# Mutating a minibinder against translation initiation factor 2 subunit alpha

The target is the S1 motif domain of translation initiation factor 2 subunit alpha from Halobacterium salinarum.

Target sequence: GELVVGKVDDIEDFGVFVDLEQYQDKRGLVHVSEVASGWIKNVRDHVNEDQTVVAKVLGVDESAQQIDLSLK

Starting minibinder: MSFEEKVEEIAERLRERLSDVKDVERRVLKDGRVVLVFELEEIKVPLFVKPNGEVDLEKLKKFFSDEDREIIREVIEEVLSQ

This is the structural model for those sequences.
């Protein structure tokens, strides 16, 4: 649910890591399936490093110190 | 055997046991975390592995059957308990 603001830090073929203003001890991850509606050919076609994004929180993984996010 | 080498062993065993994946890769991220990356037909799925063996298999439900997730759990436990 909630919306958070962050900056794209690292782009992998499985997803996009996002530094979050509200959760400095955790990394946000947008899995490739959550980057946009429809099939994604290349993640880098949809986001850039250092880009500011607004993402919806899907869940918190305390064991990985990670927040699962969606850009859809 | 180091943690990273153990996770490579996990990747090797999973490549052999999971019939629905094209590959399983151990990857070390920029922040130092170790991840297993599963290559499926059109998508790659990460699973973060902590040194204590803790993983979140619930995140894999969207991509893997109950049977495959049990195989993943078993291999991780077997290798990391050694």
């Amino acid at each position: 649910g909630e919306l958070v603001v962050g900056k794209v830090d690292d782009i992998e073929d499985f997803g996009v890591f996002v530094d979050l203003e509200q959760y400095q001890d955790k990394r946000g991850l947008v899995h490739v399936s959550e980057v946009a509606s429809g099939w994604i050919k290349n993640v880098r076609d949809h986001v850039n490093e250092d880009q500011t994004v607004v993402a919806k929180v899907l869940g918190v993984d305390e064991s990985a110190q990670q927040i699962d996010l969606s850009l859809k | 055997m180091s943690f990273e080498e153990k996770v490579e062993e996990i990747a090797e065993r999973l490549r052999e046991r999971l019939s629905d994946v094209k590959d399983v890769e151990r990857r070390v991220l920029k922040d130092g975390r170790v991840v297993l990356v599963f290559e499926l037909e059109e998508i790659k799925v990460p699973l973060f592995v902590k040194p204590n063996g803790e993983v979140d298999l619930e995140k894999l439900k969207k991509f893997f059957s109950d049977e495959d997730r049990e195989i993943i759990r078993e291999v991780i436990e077997e290798v990391l308990s050694q």

All structures and binding effects described here are computed predictions, not measurements.

1. In the starting design, the first parent sequence, loop residue Asp31 forms a salt bridge with target Arg27, and Phe63 in helix 2 rests against target His31. How does D31V with F63L look for binding? Very poor: predicted binding deteriorates sharply, and the pair is dropped. No reliable bound arrangement emerges. Losing the charge pair or the aromatic ring could be responsible.

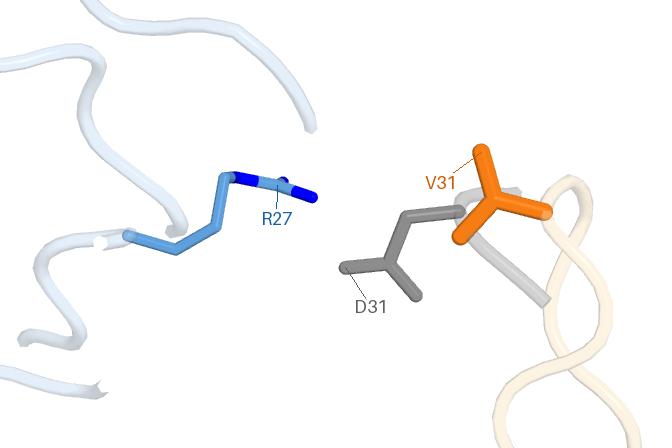
D31V overlaid on the parent's pose near target Arg27, with the old side chain gray, the new one orange and target residues blue. Dashes in these pictures mark polar contacts in a single prediction; the description keeps to bonds found in a majority of the models.

2. Binder Arg27 in strand 1 pairs with target Glu12 and Asp13, binder Lys44 in strand 3 pairs with Asp13, and both touch target Phe14. How should a variant with R27N and K44E rank against the parent sequence? Far below it in predicted binding, so the parent stays. The variant cannot be placed with confidence. Removing one positive charge and reversing another probably leaves it mismatched to this acidic patch.

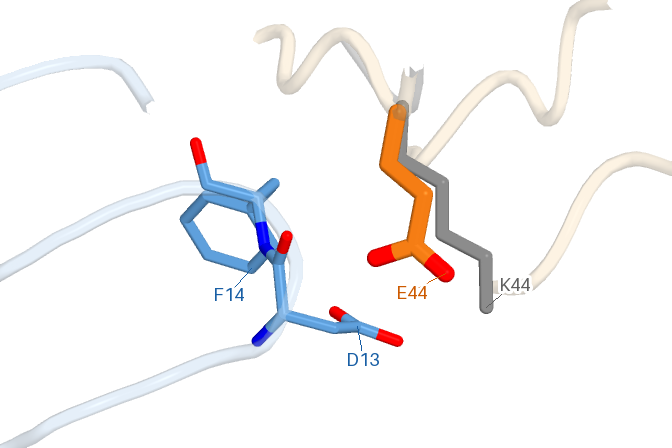
K44E overlaid on the parent's pose, beside target Asp13 and Phe14.

3. Binder Lys30, in a loop, touches target Asp10, while Phe48 in strand 3 lies against target Phe17, Leu29 and Gln66. Do K30I and F48L reduce affinity? Yes, predicted affinity falls greatly, and neither is kept. The modelled complex is too uncertain to show new contacts. Leucine may not cover the largely hydrophobic surface as the ring does, though the lost lysine could also matter.

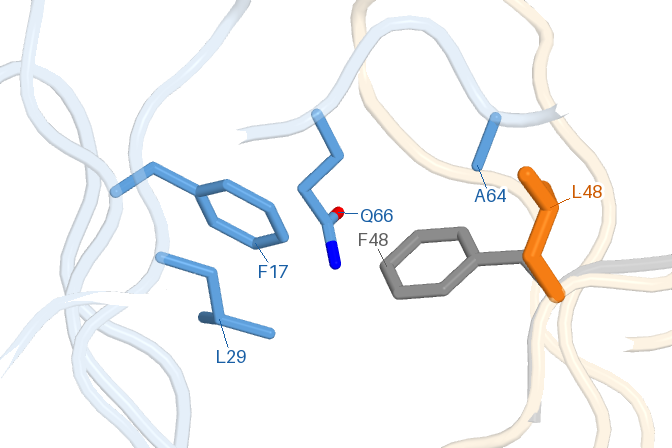
F48L overlaid on the parent's pose, among target Phe17, Leu29, Ala64 and Gln66.

4. Binder loop residue Glu54 leans on target Ser63. How does E54T look for binding? Unremarkable, with predicted binding about unchanged, so Glu54 stays. Threonine only grazes Ser63, and binder Lys30 gains a hydrogen bond to the backbone of target Asp9. The glutamate's contact seems to contribute little.

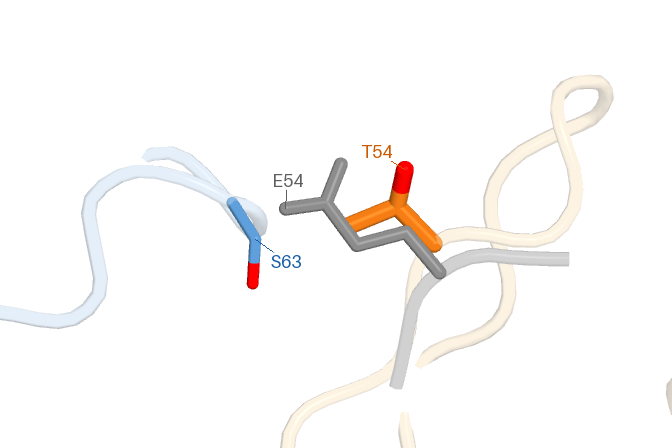
E54T beside target Ser63.

5. Binder Lys30 still meets target Asp10, and Phe48 covers target Phe17, Leu29 and Gln66. Where should K30R with F48L rank against the parent sequence? Far below it in predicted binding, and the variant is discarded. Again there is no trustworthy pose. Because position 30 keeps its charge this time, suspicion falls on the shared F48L, although that mutation is not tested alone.

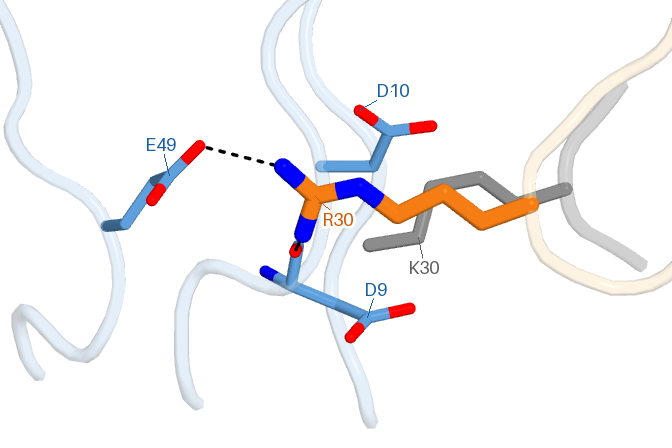
K30R with target Asp9, Asp10 and Glu49.

6. Binder loop residue Asp56 sits near the likewise negative target Asp61, and binder Phe63 touches target His31. Do D56R and F63W reduce affinity? No, they raise predicted affinity, and both enter the parent sequence. Arg56 lies against Asp61 in a salt bridge, Trp63 keeps the His31 contact, and binder Lys59 stops packing against Asp61. Relief of charge repulsion is a plausible cause, though the larger ring may also help.

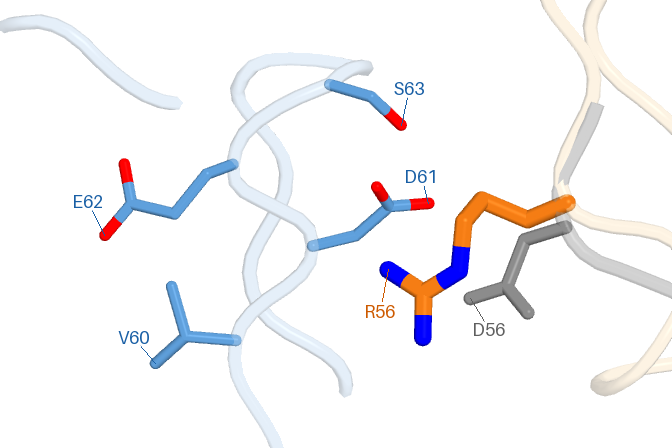
D56R with target Val60, Asp61, Glu62 and Ser63.

7. Binder Val45 in strand 3 only brushes target His31, and Lys62 in helix 2 scarcely reaches target Glu34. How does V45T with K62R look for binding? Promising: predicted binding improves, and both are carried forward. Thr45 packs against His31 and hydrogen-bonds to it, while Arg62 hydrogen-bonds to target Ser33. Together these polar contacts appear to outweigh the loss of a backbone hydrogen bond between binder Lys44 and His31.

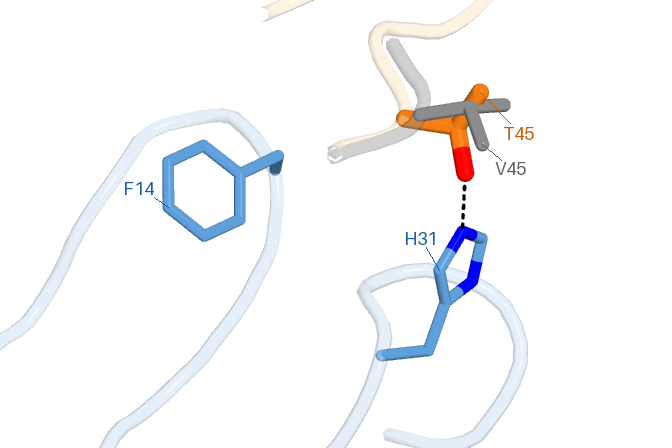
V45T beside target Phe14 and His31.

8. Binder Thr45 and Arg62 now hydrogen-bond to target His31 and Ser33, respectively. How should T45G with R62K rank against the parent sequence? Far lower in predicted binding, so both are rejected. Gly45 hardly meets His31, Lys62 has no stable partner, and binder Phe48 loses target Leu29, although the backbone bond from binder Lys44 to His31 returns. Besides the lost side-chain contacts, glycine's flexibility may loosen strand 3.

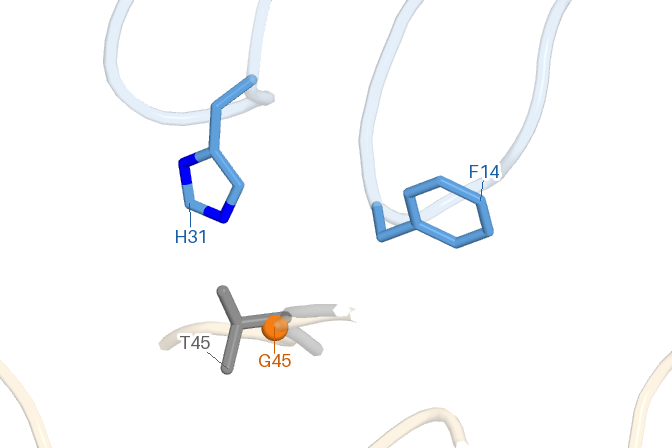
T45G beside target Phe14 and His31.

9. Binder Ser19 lies in a loop without lasting contact to the target. Does S19K reduce affinity? No, it leaves predicted affinity about as it is, and the parent sequence stands. Lysine finds no partner either, suggesting that extra positive charge does little unless it reaches the target's acidic groups.

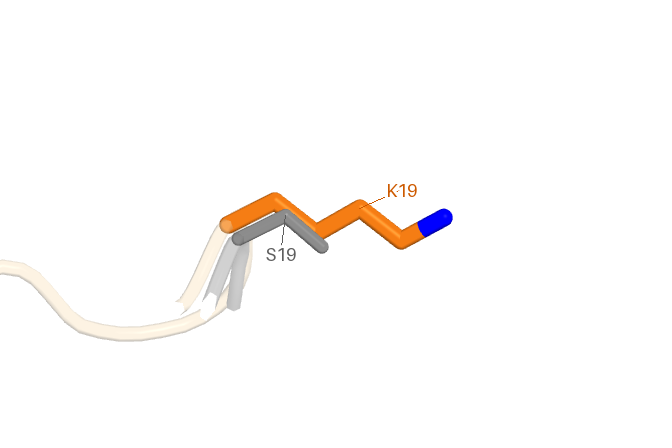
S19K, with no target residue near enough to draw.

10. Binder Arg33 in strand 2 hydrogen-bonds to target Gln66 and lies against target Arg27 despite their like charges. Lys59 in helix 2 forms salt bridges with target Asp61 and Asp68. How does R33D with K59R look for binding? Poor: predicted binding deteriorates, and the pair is set aside. Arg59 preserves the salt bridges, but Asp33 makes no stable contact. Binder Phe48 also loses target Leu29, and binder Lys50 loses its hydrogen bond to the backbone of target Ser63. Aspartate may be too short to exploit target Arg27, although a cost from K59R cannot be excluded.

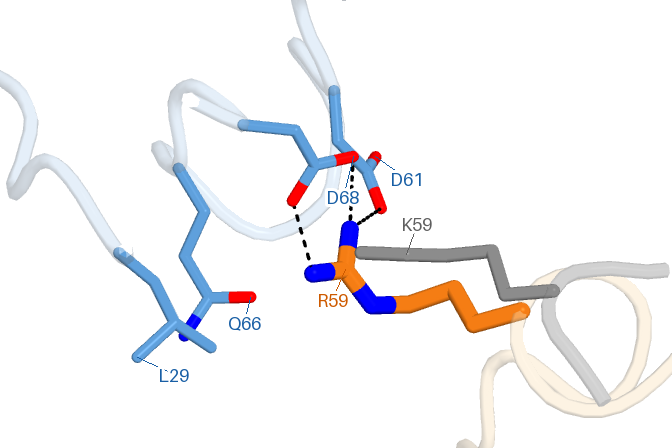
K59R with target Leu29, Asp61, Gln66 and Asp68.

11. Binder Lys44 lies along target Asp13 and Phe14, forming a salt bridge with the former, and binder Arg62 bonds to target Ser33. Where should K44I with R62F rank against the parent sequence? Below it in predicted binding, so neither is adopted. Ile44 retains the packing without the salt bridge, and Phe62 has no consistent contact. The likely cost is that hydrophobic side chains cannot replace these polar interactions.

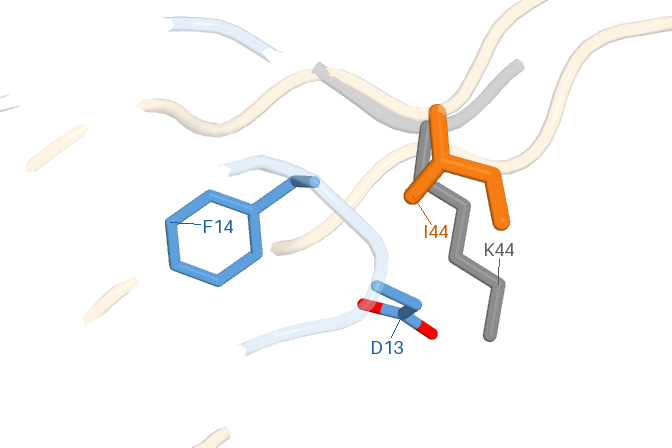
K44I beside target Asp13 and Phe14.

12. Binder Val37 in strand 2 sits against target Phe14. Does V37F reduce affinity? Yes, the predicted loss is large, and valine stays. No dependable complex is found. Since binder Arg27, Leu29, Lys44 and Pro46 also surround Phe14, there is probably no room for another ring.

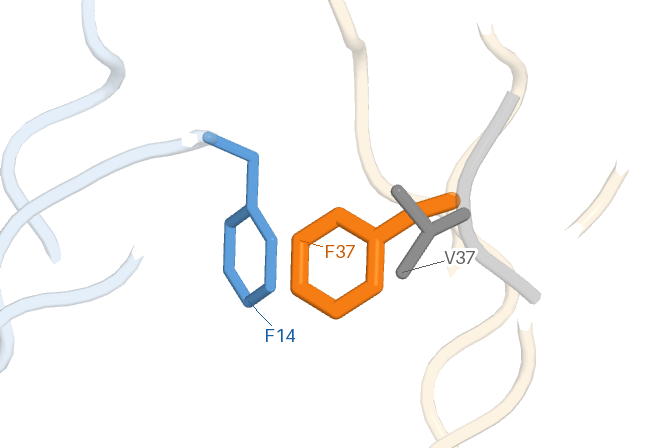
V37F overlaid on the parent's pose, next to target Phe14.

13. Binder loop residue Lys50 hydrogen-bonds to the backbone of target Ser63, and Arg56 forms a salt bridge with target Asp61. How does K50R with R56N look for binding? Promising: predicted binding improves, giving a new parent sequence. Arg50 trades the backbone bond for packing against Ser63, and Asn56 touches and hydrogen-bonds to Asp61. Binder Lys44 and Thr45 lose their packing against target Phe14 and His31, respectively. These contacts do not clearly explain the gain, but they suggest that position 56 need not be positive.

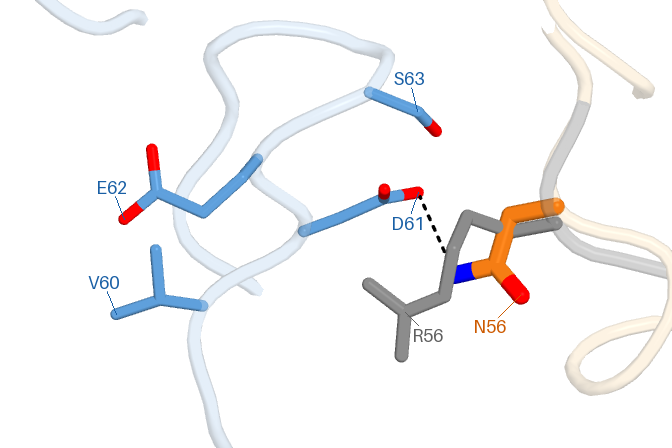
R56N with target Val60, Asp61, Glu62 and Ser63.

14. Binder Lys30 touches target Asp10 and hydrogen-bonds to the backbone of target Asp9. How should K30T rank against the parent sequence? About level in predicted binding, so lysine remains. Thr30 hydrogen-bonds to Asp10 instead, and one polar contact apparently compensates for the other.

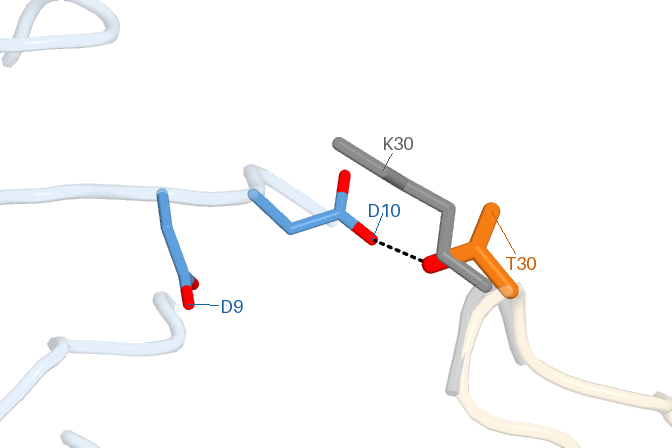
K30T beside target Asp9 and Asp10.

15. Binder Phe48 nestles among target Phe17, Leu29, Ala64 and Gln66. Does F48E reduce affinity? Yes, predicted affinity drops steeply, and the mutation is rejected. Glu48 only skims Ala64. Binder Arg33 loses a hydrogen bond to that residue's backbone, and binder Arg50 comes away from target Ser63. This single mutation isolates position 48, where a carboxylate probably suits the largely nonpolar surface much less than a ring does.

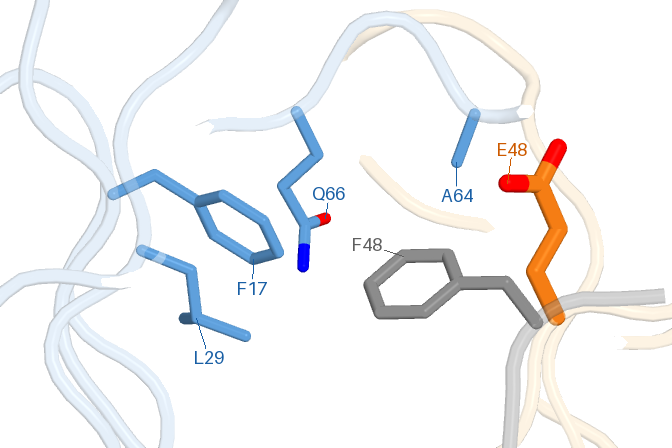
F48E among target Phe17, Leu29, Ala64 and Gln66.

16. Binder loop residue Ile43 contacts target Val32, and Asn56 bonds to target Asp61. How does I43V with N56T look for binding? Poor: predicted binding weakens, and the parent sequence is retained. Val43 scarcely reaches target His31 and Val32. Thr56 keeps the Asp61 contacts and adds a hydrogen bond to target Ser63, while binder Lys44 regains target Phe14. The shorter side chain at 43 seems the likelier cause, though the two effects are not separated.

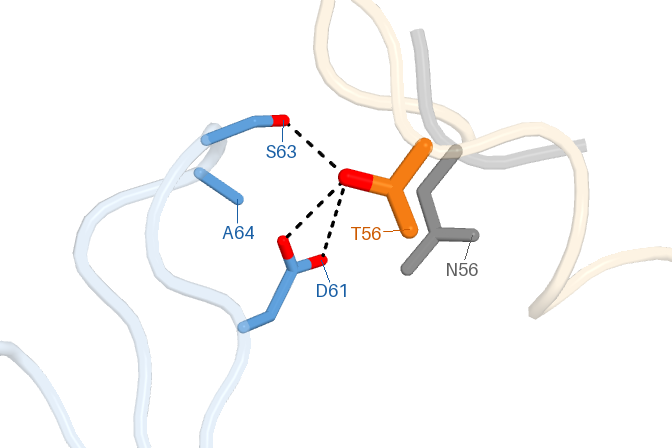
N56T with target Asp61, Ser63 and Ala64.

17. Binder Ile43 still rests on target Val32. Where should I43L rank against the parent sequence? Above it in predicted binding, and the mutation is kept. Leu43 packs against both His31 and Val32 of the target, and binder Lys44 again touches target Phe14. Leucine is the same size as isoleucine but branches farther from the backbone, so the gain probably comes from shape.

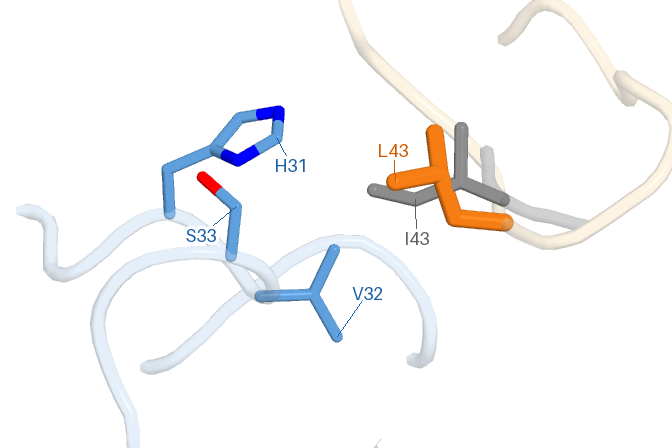
I43L with target His31, Val32 and Ser33.

18. Binder Leu43 spans target His31 and Val32. Does L43D reduce affinity? Yes, it greatly reduces predicted affinity, so leucine stays. Asp43 makes only glancing contact with those residues, and binder Thr45 and Arg33 lose their hydrogen bonds to target His31 and Gln66, respectively. Binder Leu29 gains contact with target Glu12, and binder Lys44 recovers its backbone bond to His31. These gains apparently cannot offset putting a short, charged group where hydrophobic packing is favored.

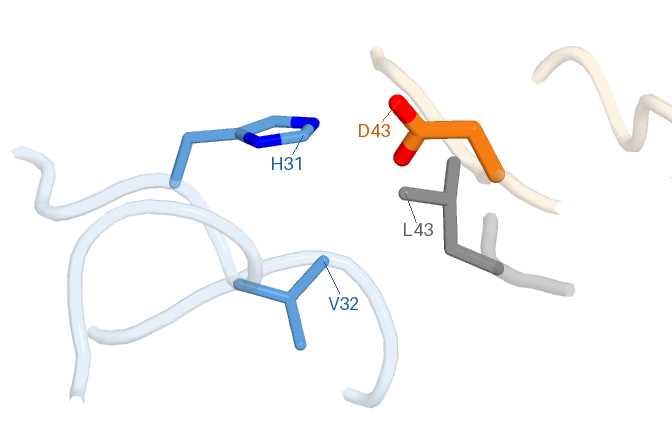
L43D beside target His31 and Val32.

The best design overall comes from trial 17. It carries I43L, V45T, K50R, D56N, K62R and F63W relative to the start, has a confidently modelled interface, and is predicted to bind far better.

Final sequence: MSFEEKVEEIAERLRERLSDVKDVERRVLKDGRVVLVFELEELKTPLFVRPNGEVNLEKLKRWFSDEDREIIREVIEEVLSQ

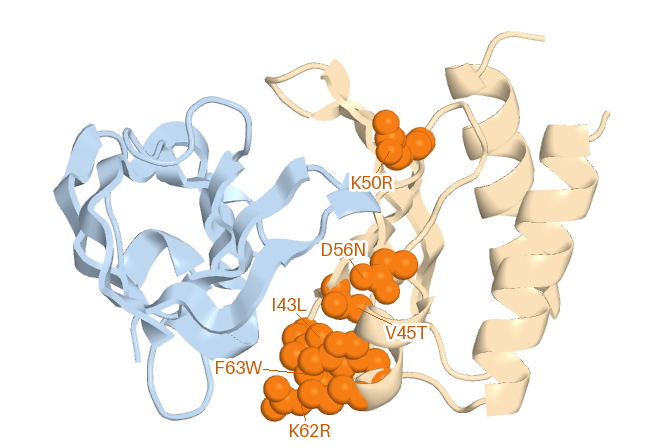
The whole final complex, with the target pale blue, the binder pale orange and side chains that differ from the start as orange spheres.

The predictions favor a binder with closely fitted hydrophobic side chains. These are phenylalanine at 48 against target Phe17 and Leu29, a compact valine at 37 against target Phe14, and leucine at 43 across target His31 and Val32. Binder Leu29 and Pro46 also touch Phe14 but are untested. Target His31 is further served by binder Thr45 and Trp63, each introduced in a favorable pair of mutations. Binder Arg50 and Arg62 also arrive in pairs, so their own value is uncertain, especially as Arg62 shows no steady contact in the final model.

Around this center, the predictions favor polar groups matched to a mostly acidic surface. Positive side chains at binder positions 27 and 44 face target Glu12 and Asp13, and another at 59 faces target Asp61 and Asp68. A hydrogen-bond donor such as asparagine at 56 appears to suit target Asp61 better than an acid does. The best design also keeps Asp31 opposite target Arg27 and the long Arg33 reaching target Gln66. The predictions most clearly disfavor acids at binder positions 43 and 48 and a bulky ring at 37. On the weaker evidence of paired mutations, they also argue against shrinking 43, 45 or 48, or removing the positive charges that face target Asp13.